Sequential edits to a nanobody against a bacterial GrdX family protein

The target is a bacterial GrdX family protein: MERVIITNNPRVLSQYEKVIYIDSDMRDVLVKTRSLIHSGSRLVTYPLGASLRVLFSPYRSIVVDVGDGDMDLEHVEIIETSIVKYDQHMNTRNVDVKNASDYAFIDLELLKSALVESGQAVG

The starting nanobody, numbered sequentially along its chain as the target is: QVQLQESGGGLVQAGGSLRLSCAASGTTLKIIYMGWYRQAPGKERELVAGIISSGTAVYADSVKSRFTISRDNAKNTVYLQMNSLKPEDTAVYYCAAVLRRYITQRYWGQGTQVTVSS

In silico complex, binder last:
Amino acid sequence: MERVIITNNPRVLSQYEKVIYIDSDMRDVLVKTRSLIHSGSRLVTYPLGASLRVLFSPYRSIVVDVGDGDMDLEHVEIIETSIVKYDQHMNTRNVDVKNASDYAFIDLELLKSALVESGQAVG
Amino acid sequence: QVQLQESGGGLVQAGGSLRLSCAASGTTLKIIYMGWYRQAPGKERELVAGIISSGTAVYADSVKSRFTISRDNAKNTVYLQMNSLKPEDTAVYYCAAVLRRYITQRYWGQGTQVTVSS
Repeated sequence: MERVIITNNPRVLSQYEKVIYIDSDMRDVLVKTRSLIHSGSRLVTYPLGASLRVLFSPYRSIVVDVGDGDMDLEHVEIIETSIVKYDQHMNTRNVDVKNASDYAFIDLELLKSALVESGQAVG
Repeated sequence: QVQLQESGGGLVQAGGSLRLSCAASGTTLKIIYMGWYRQAPGKERELVAGIISSGTAVYADSVKSRFTISRDNAKNTVYLQMNSLKPEDTAVYYCAAVLRRYITQRYWGQGTQVTVSS
């Protein structure tokens, strides 16, 4: 499997080599991730993270091990649940485009932290 | 294969300005990102500024108010306007381009020297 970042964040695109770049909103990042998971790829990071405050962000980065093996049903449930949660949360709310540059930086820092915590990318 | 032609580097006094250009050729694929990076002796290459094809730009904090990146999509050319130059901006400046593929593929220019005298 090849470890790849699925992202719409230009700050991530500017700093990482192995990227699938989505020039669209956060929901399309989740949808691309879903397509990969259904085709046998595996999640390395959670699609929505731990904090609901970042759901207003226009940007999201998700780390995936790209493969074509058997579908991981636990990861399928995680990505499907994440899309439902995103849609429910954003049904009555707007993306915070005013602070987009701050969210781009936050998303990059969360991605860096997640890669360190996985330990496998460093070690 | 993709070729990146950089120009505009040189020697300038502190407080001065330079404009870097980088033209990409050798591909029919969309170039989704172009950016400028710099590397001073003994240091790692760092992002200076980058811009995606839709026009969204990102900047390193150290250059945010002084440098402006712009792009001409028709010419596949990126520009870096560098104002209020400081000796700390002295480095080799590299252009990079990222092509739209399934997984992105990054290409680098040869670099152009920028030297800011105090």

All structures and binding outcomes here come from computation rather than experiment.

Trial 1 evaluates Y33E in CDR1, which is predicted to hurt binding severely. Binder Y33 rests against L13 and S14 on a target helix, whereas the glutamate variant cannot be placed reliably on the target. The likely cause is the loss of a broad ring over L13, together with the cost of burying a charge beside that leucine. The starting design remains the running best.

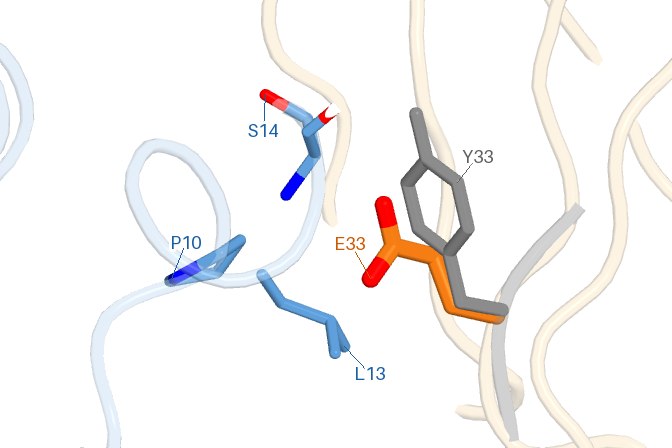
Y33E laid onto the earlier design's pose, with the old side chain in gray, the new one in orange and target P10, L13 and S14 in blue. Dashes in these pictures mark polar contacts in a single prediction; only those that persist from model to model count as bonds in the text.

In trial 2, predicted affinity following Y33W stays about level with the running best. Tryptophan covers target L13 and S14 as tyrosine does. Nearby, binder I32 gains contact with target L13 and binder S54 forms a hydrogen bond to target D23, while binder I52 loses contact with target P10. The site appears to accept either aromatic ring, and Y33 is retained.

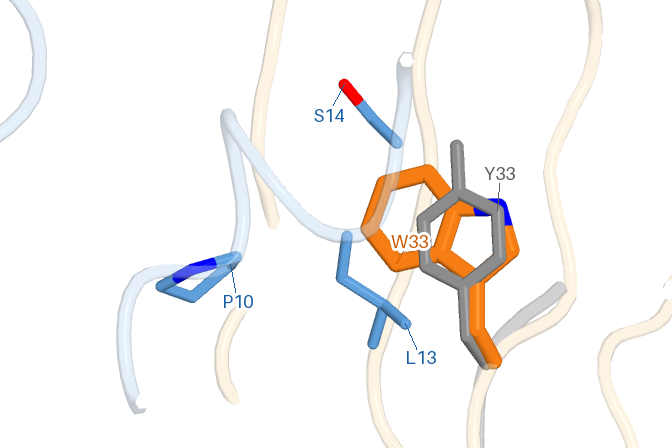
Y33W with target P10, L13 and S14.

Trial 3 makes Y102S in CDR3, which probably does little to affinity, according to the prediction. The tyrosine lies against I20 on a target strand, while serine only grazes target V19 and I20. Binder T104 gains contact with V19, which may offset the loss. The ring seems dispensable, but the edit is not carried forward.

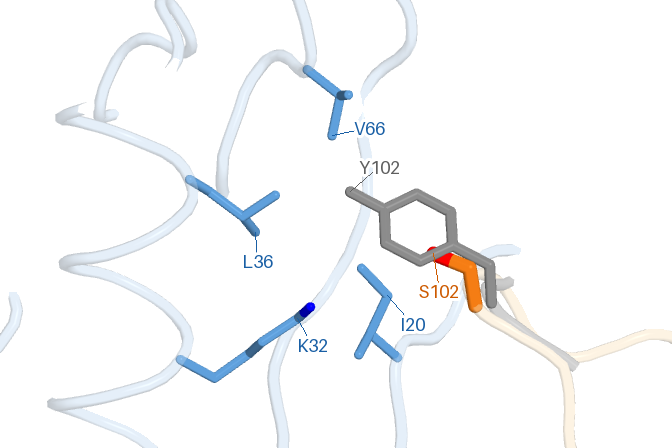
Y102S with target I20, K32, L36 and V66.

For V58I in CDR2, trial 4, the computed change in binding is an increase. Both side chains sit against P10 and R11 of the target helix, and the hydrogen bond from binder S54 to target D23 also appears. Isoleucine keeps the branched shape of valine and adds a carbon, which plausibly covers more of the proline ring and the arginine's aliphatic stem. This variant becomes the running best.

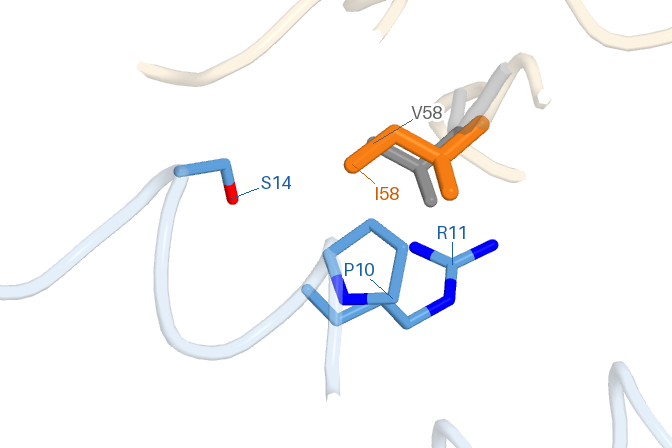
V58I with target P10, R11 and S14.

The CDR1 mutant of trial 5, I32R, looks like a large step backward in predicted binding. In the running best, binder I32 nestles against target L13 and Y21, but with arginine no dependable binding mode emerges. A long, charged side chain probably fits poorly on this largely nonpolar patch. The edit is dropped.

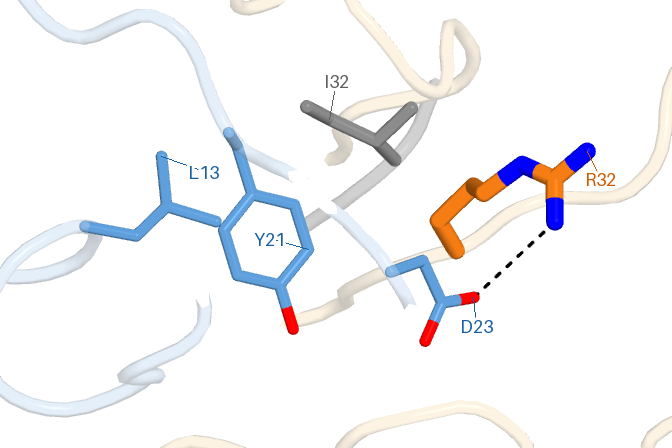
I32R with target L13, Y21 and D23.

Trial 6 tests Y33D, which is computed to weaken binding greatly. The tyrosine's contacts with target L13 and S14 again give way to an uncertain placement of the nanobody. Both acidic replacements fare badly while tryptophan is tolerated, suggesting that position 33 needs a large, uncharged surface. Y33 stays.

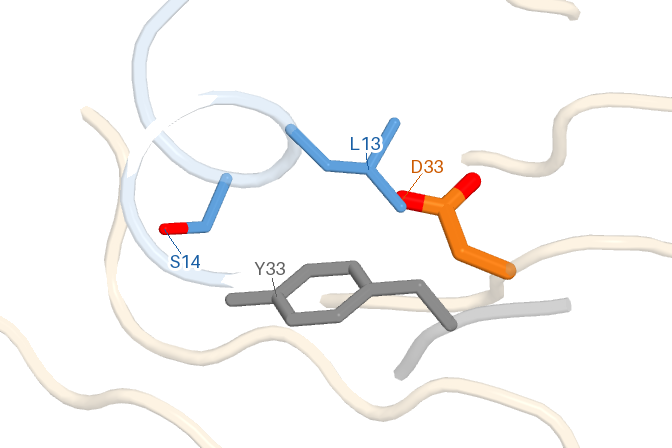
Y33D with target L13 and S14.

In trial 7, modelled affinity following I52T/T56I in CDR2 increases relative to the running best. Binder I52 contacts target P10 and Y21, and the smaller threonine keeps only P10. At position 56, threonine scarcely reaches P10, whereas isoleucine settles against it. Moving nonpolar bulk along the loop may improve the fit around the proline, although neither edit can be credited individually. Both join V58I in the running best.

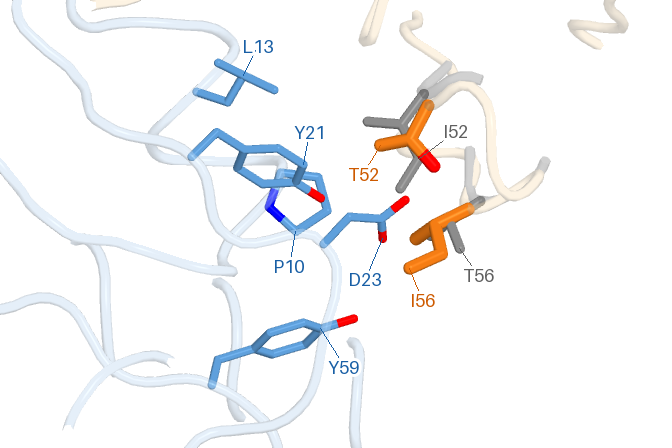
I52T/T56I with target P10, L13, Y21, D23 and Y59.

Trial 8 makes R106Q in CDR3, which the prediction indicates probably lowers affinity sharply. Binder R106 donates hydrogen bonds to the backbone of target L13 and Y16, lies along target E17 and forms a salt bridge with it. The glutamine variant has no reliable position on the target. Glutamine can donate hydrogen bonds, but it is shorter and neutral, so it presumably cannot reproduce this network. R106 is retained.

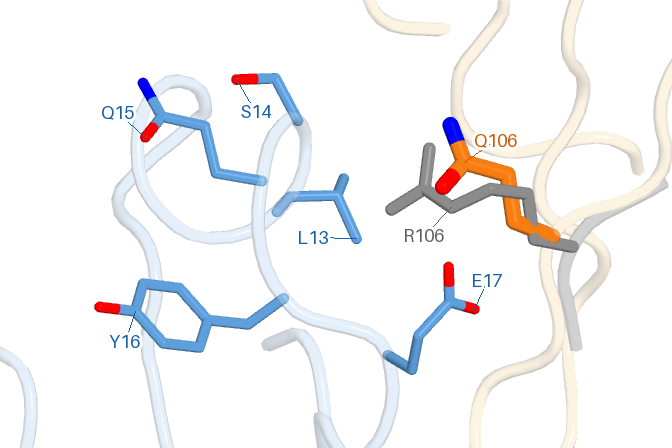
R106Q laid onto the earlier design's pose, with target L13, S14, Q15, Y16 and E17.

For I58W, trial 9, the computed change in binding is a large decrease. Tryptophan keeps the contacts with target P10 and R11 and extends to S14. Binder Y102 also gains contact and a hydrogen bond with target K32, and binder R106 bonds to the S14 backbone. However, binder I56 leaves P10, and the hydrogen bonds from binder S54 to target D23 and from the backbone of binder Y59 to R11 disappear. The bulky ring seems to unseat CDR2 at a cost the new contacts do not repay, and the edit is discarded.

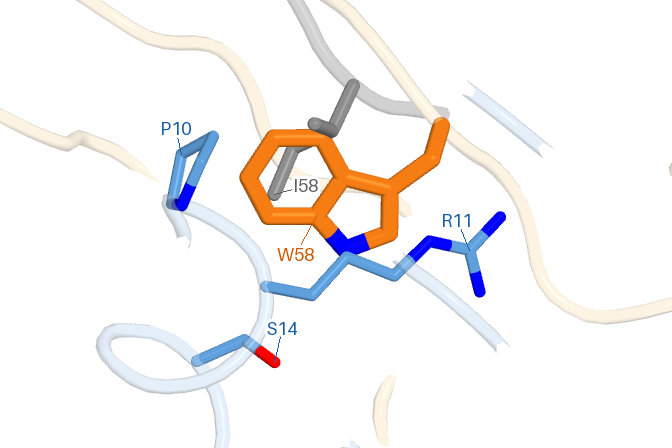
I58W with target P10, R11 and S14.

The CDR2 mutant of trial 10, S54E, appears roughly neutral for predicted binding. The serine's hydrogen bond to target D23 is replaced by two negative charges in close proximity. Such an exchange would ordinarily be unfavorable, so the contacts do not explain the result, though water may screen the charges. S54 stays.

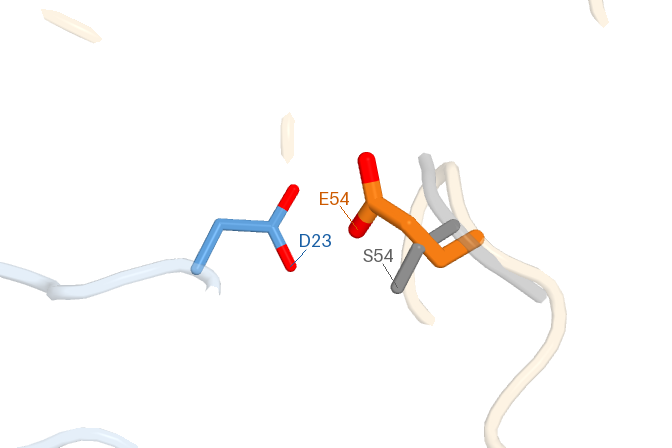
S54E with target D23.

Trial 11 evaluates I32V, which is predicted to help binding. Isoleucine and valine both lean against target Y21, so the contacts offer no clear reason for the gain. Taken with I32R, the result suggests that a compact nonpolar side chain suits this position. I32V is added to the running best.

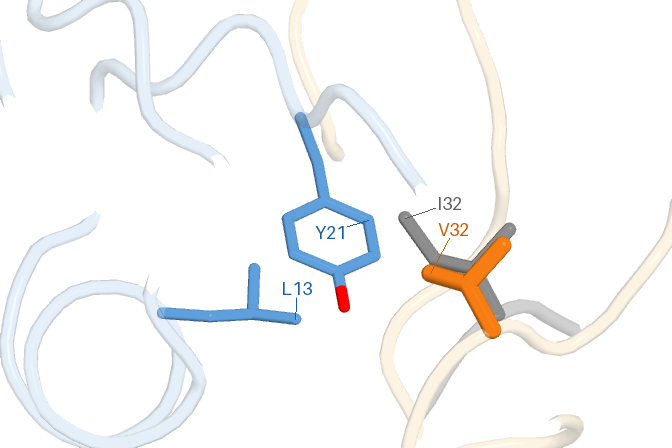
I32V with target L13 and Y21.

In trial 12, predicted affinity following I58W, now made alongside V32, falls far below that of the running best. Isoleucine contacts target P10 and R11, while the tryptophan variant this time yields no trustworthy arrangement of the complex. A large loss in both backgrounds supports a size limit at position 58, and isoleucine is retained.

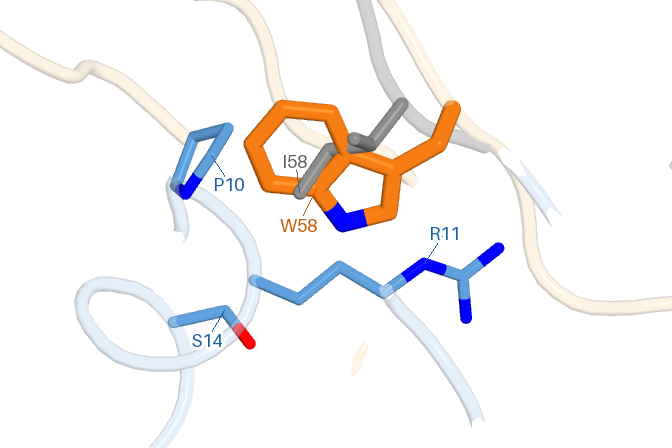
I58W with target P10, R11 and S14.

Trial 13 makes Y59S in the binder's CDR2, which, as modelled, probably leaves affinity much as it is. Tyrosine and serine each form a hydrogen bond to target R11 through their backbone. A main-chain bond needs no particular side chain, which likely explains the tolerance. The running best is unchanged.

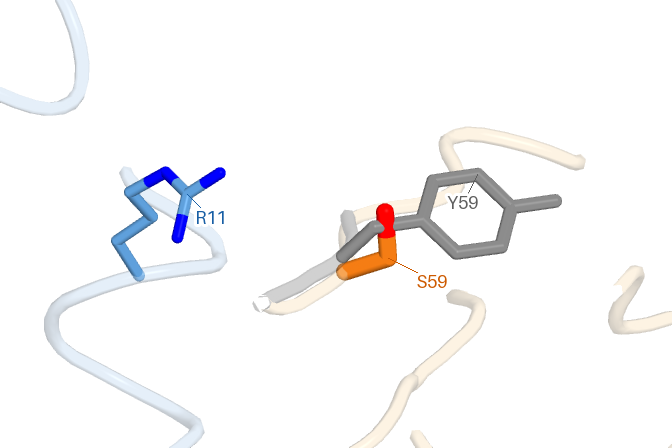
Binder edit Y59S with target R11.

For I56T/I58V, trial 14, the computed change in binding is a decrease. Both edits restore starting residues. Position 56 now only brushes target P10 and target Y59 with either side chain, and position 58 keeps its contacts with target P10 and R11. Less nonpolar surface against the helix may account for the loss. That agrees with the gain from V58I alone, but the share due to position 56 remains unknown. Both isoleucines stay.

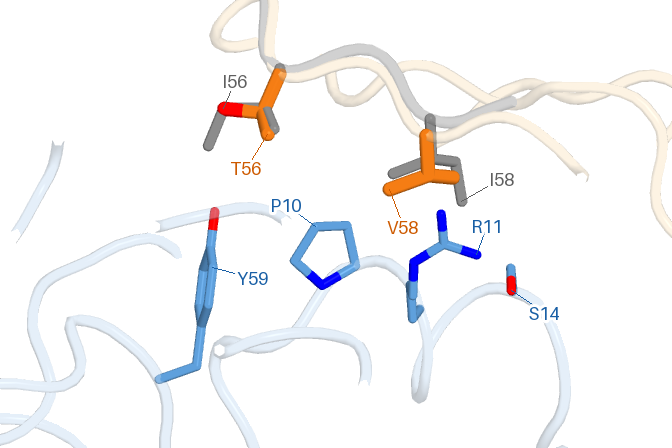
I56T/I58V with target P10, R11, S14 and Y59.

The mutant of trial 15, R106G, looks like a major setback for predicted binding. Glycine removes the side chain that pairs with target E17 and bonds to the backbone of target L13 and Y16, and the nanobody's placement becomes uncertain. Added loop flexibility may contribute, but the similar result with glutamine points to the lost arginine interactions. The edit is dropped.

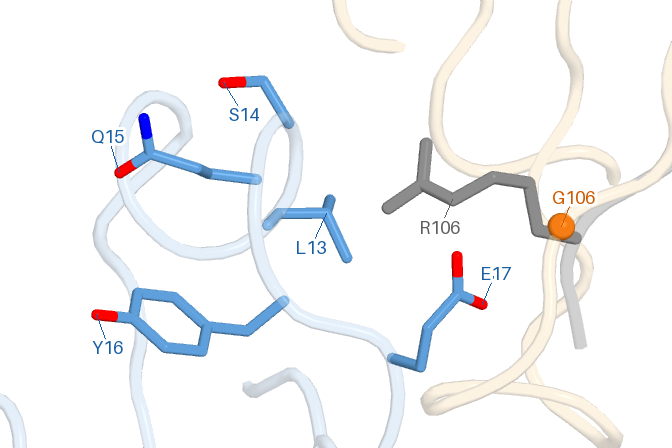
R106G laid onto the earlier design's pose, with target L13, S14, Q15, Y16 and E17.

Trial 16 tests R100D in CDR3, which is computed to strengthen binding. The arginine makes only glancing contact with target D23, and the aspartate has no persistent partner on the target. The contacts do not explain the gain, particularly as a positive charge near D23 might be expected to help. An indirect effect on loop shape is possible. The edit is carried forward.

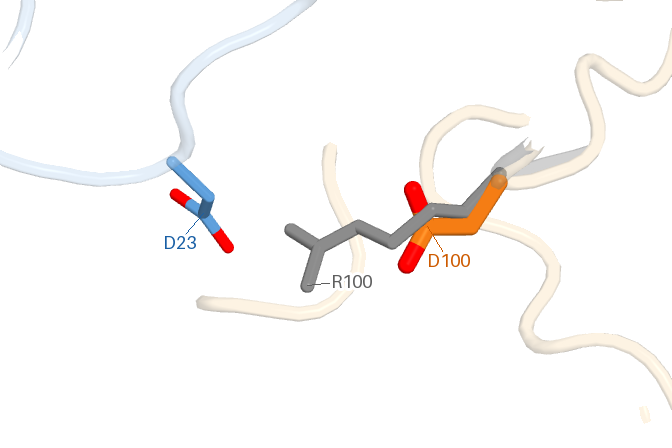
R100D with target D23.

The best design overall carries I32V/I52T/T56I/V58I/R100D and is predicted to bind far better than the starting nanobody, with a confidently modelled interface.

Its sequence is: QVQLQESGGGLVQAGGSLRLSCAASGTTLKIVYMGWYRQAPGKERELVAGITSSGIAIYADSVKSRFTISRDNAKNTVYLQMNSLKPEDTAVYYCAAVLDRYITQRYWGQGTQVTVSS

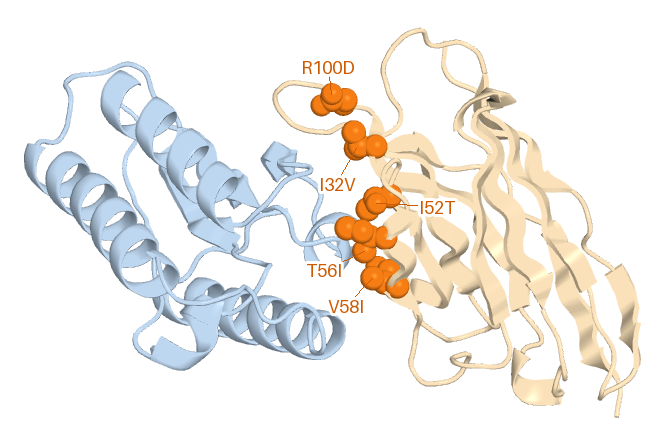
The whole final complex, with the target in pale blue, the binder in pale orange and the side chains that differ from the start as orange spheres.

The predictions favor a binder that covers target P10, L13 and Y21 with suitably sized nonpolar groups and forms hydrogen bonds to the nearby backbone. Binder position 106 favors arginine, which engages target E17 and the L13 and Y16 backbone at once. Position 33 favors an aromatic ring over target L13 and S14, position 32 a compact valine against target Y21, and position 58 isoleucine against target P10 and R11. Binder T52 and I56 are favored as a pair, and D100 is favored without a steady contact.

Other parts of the final interface are untested by edits. Binder Y37 and L47 meet target S14, binder I103 rests on target V4, K18 and I20, and binder T104 contacts target L13 and bonds to the V19 backbone. Binder positions 54, 59 and 102 each tolerate the one replacement tried. The predictions argue against acidic residues at 33, arginine at 32, the bulk of tryptophan at 58, and giving up the arginine at 106.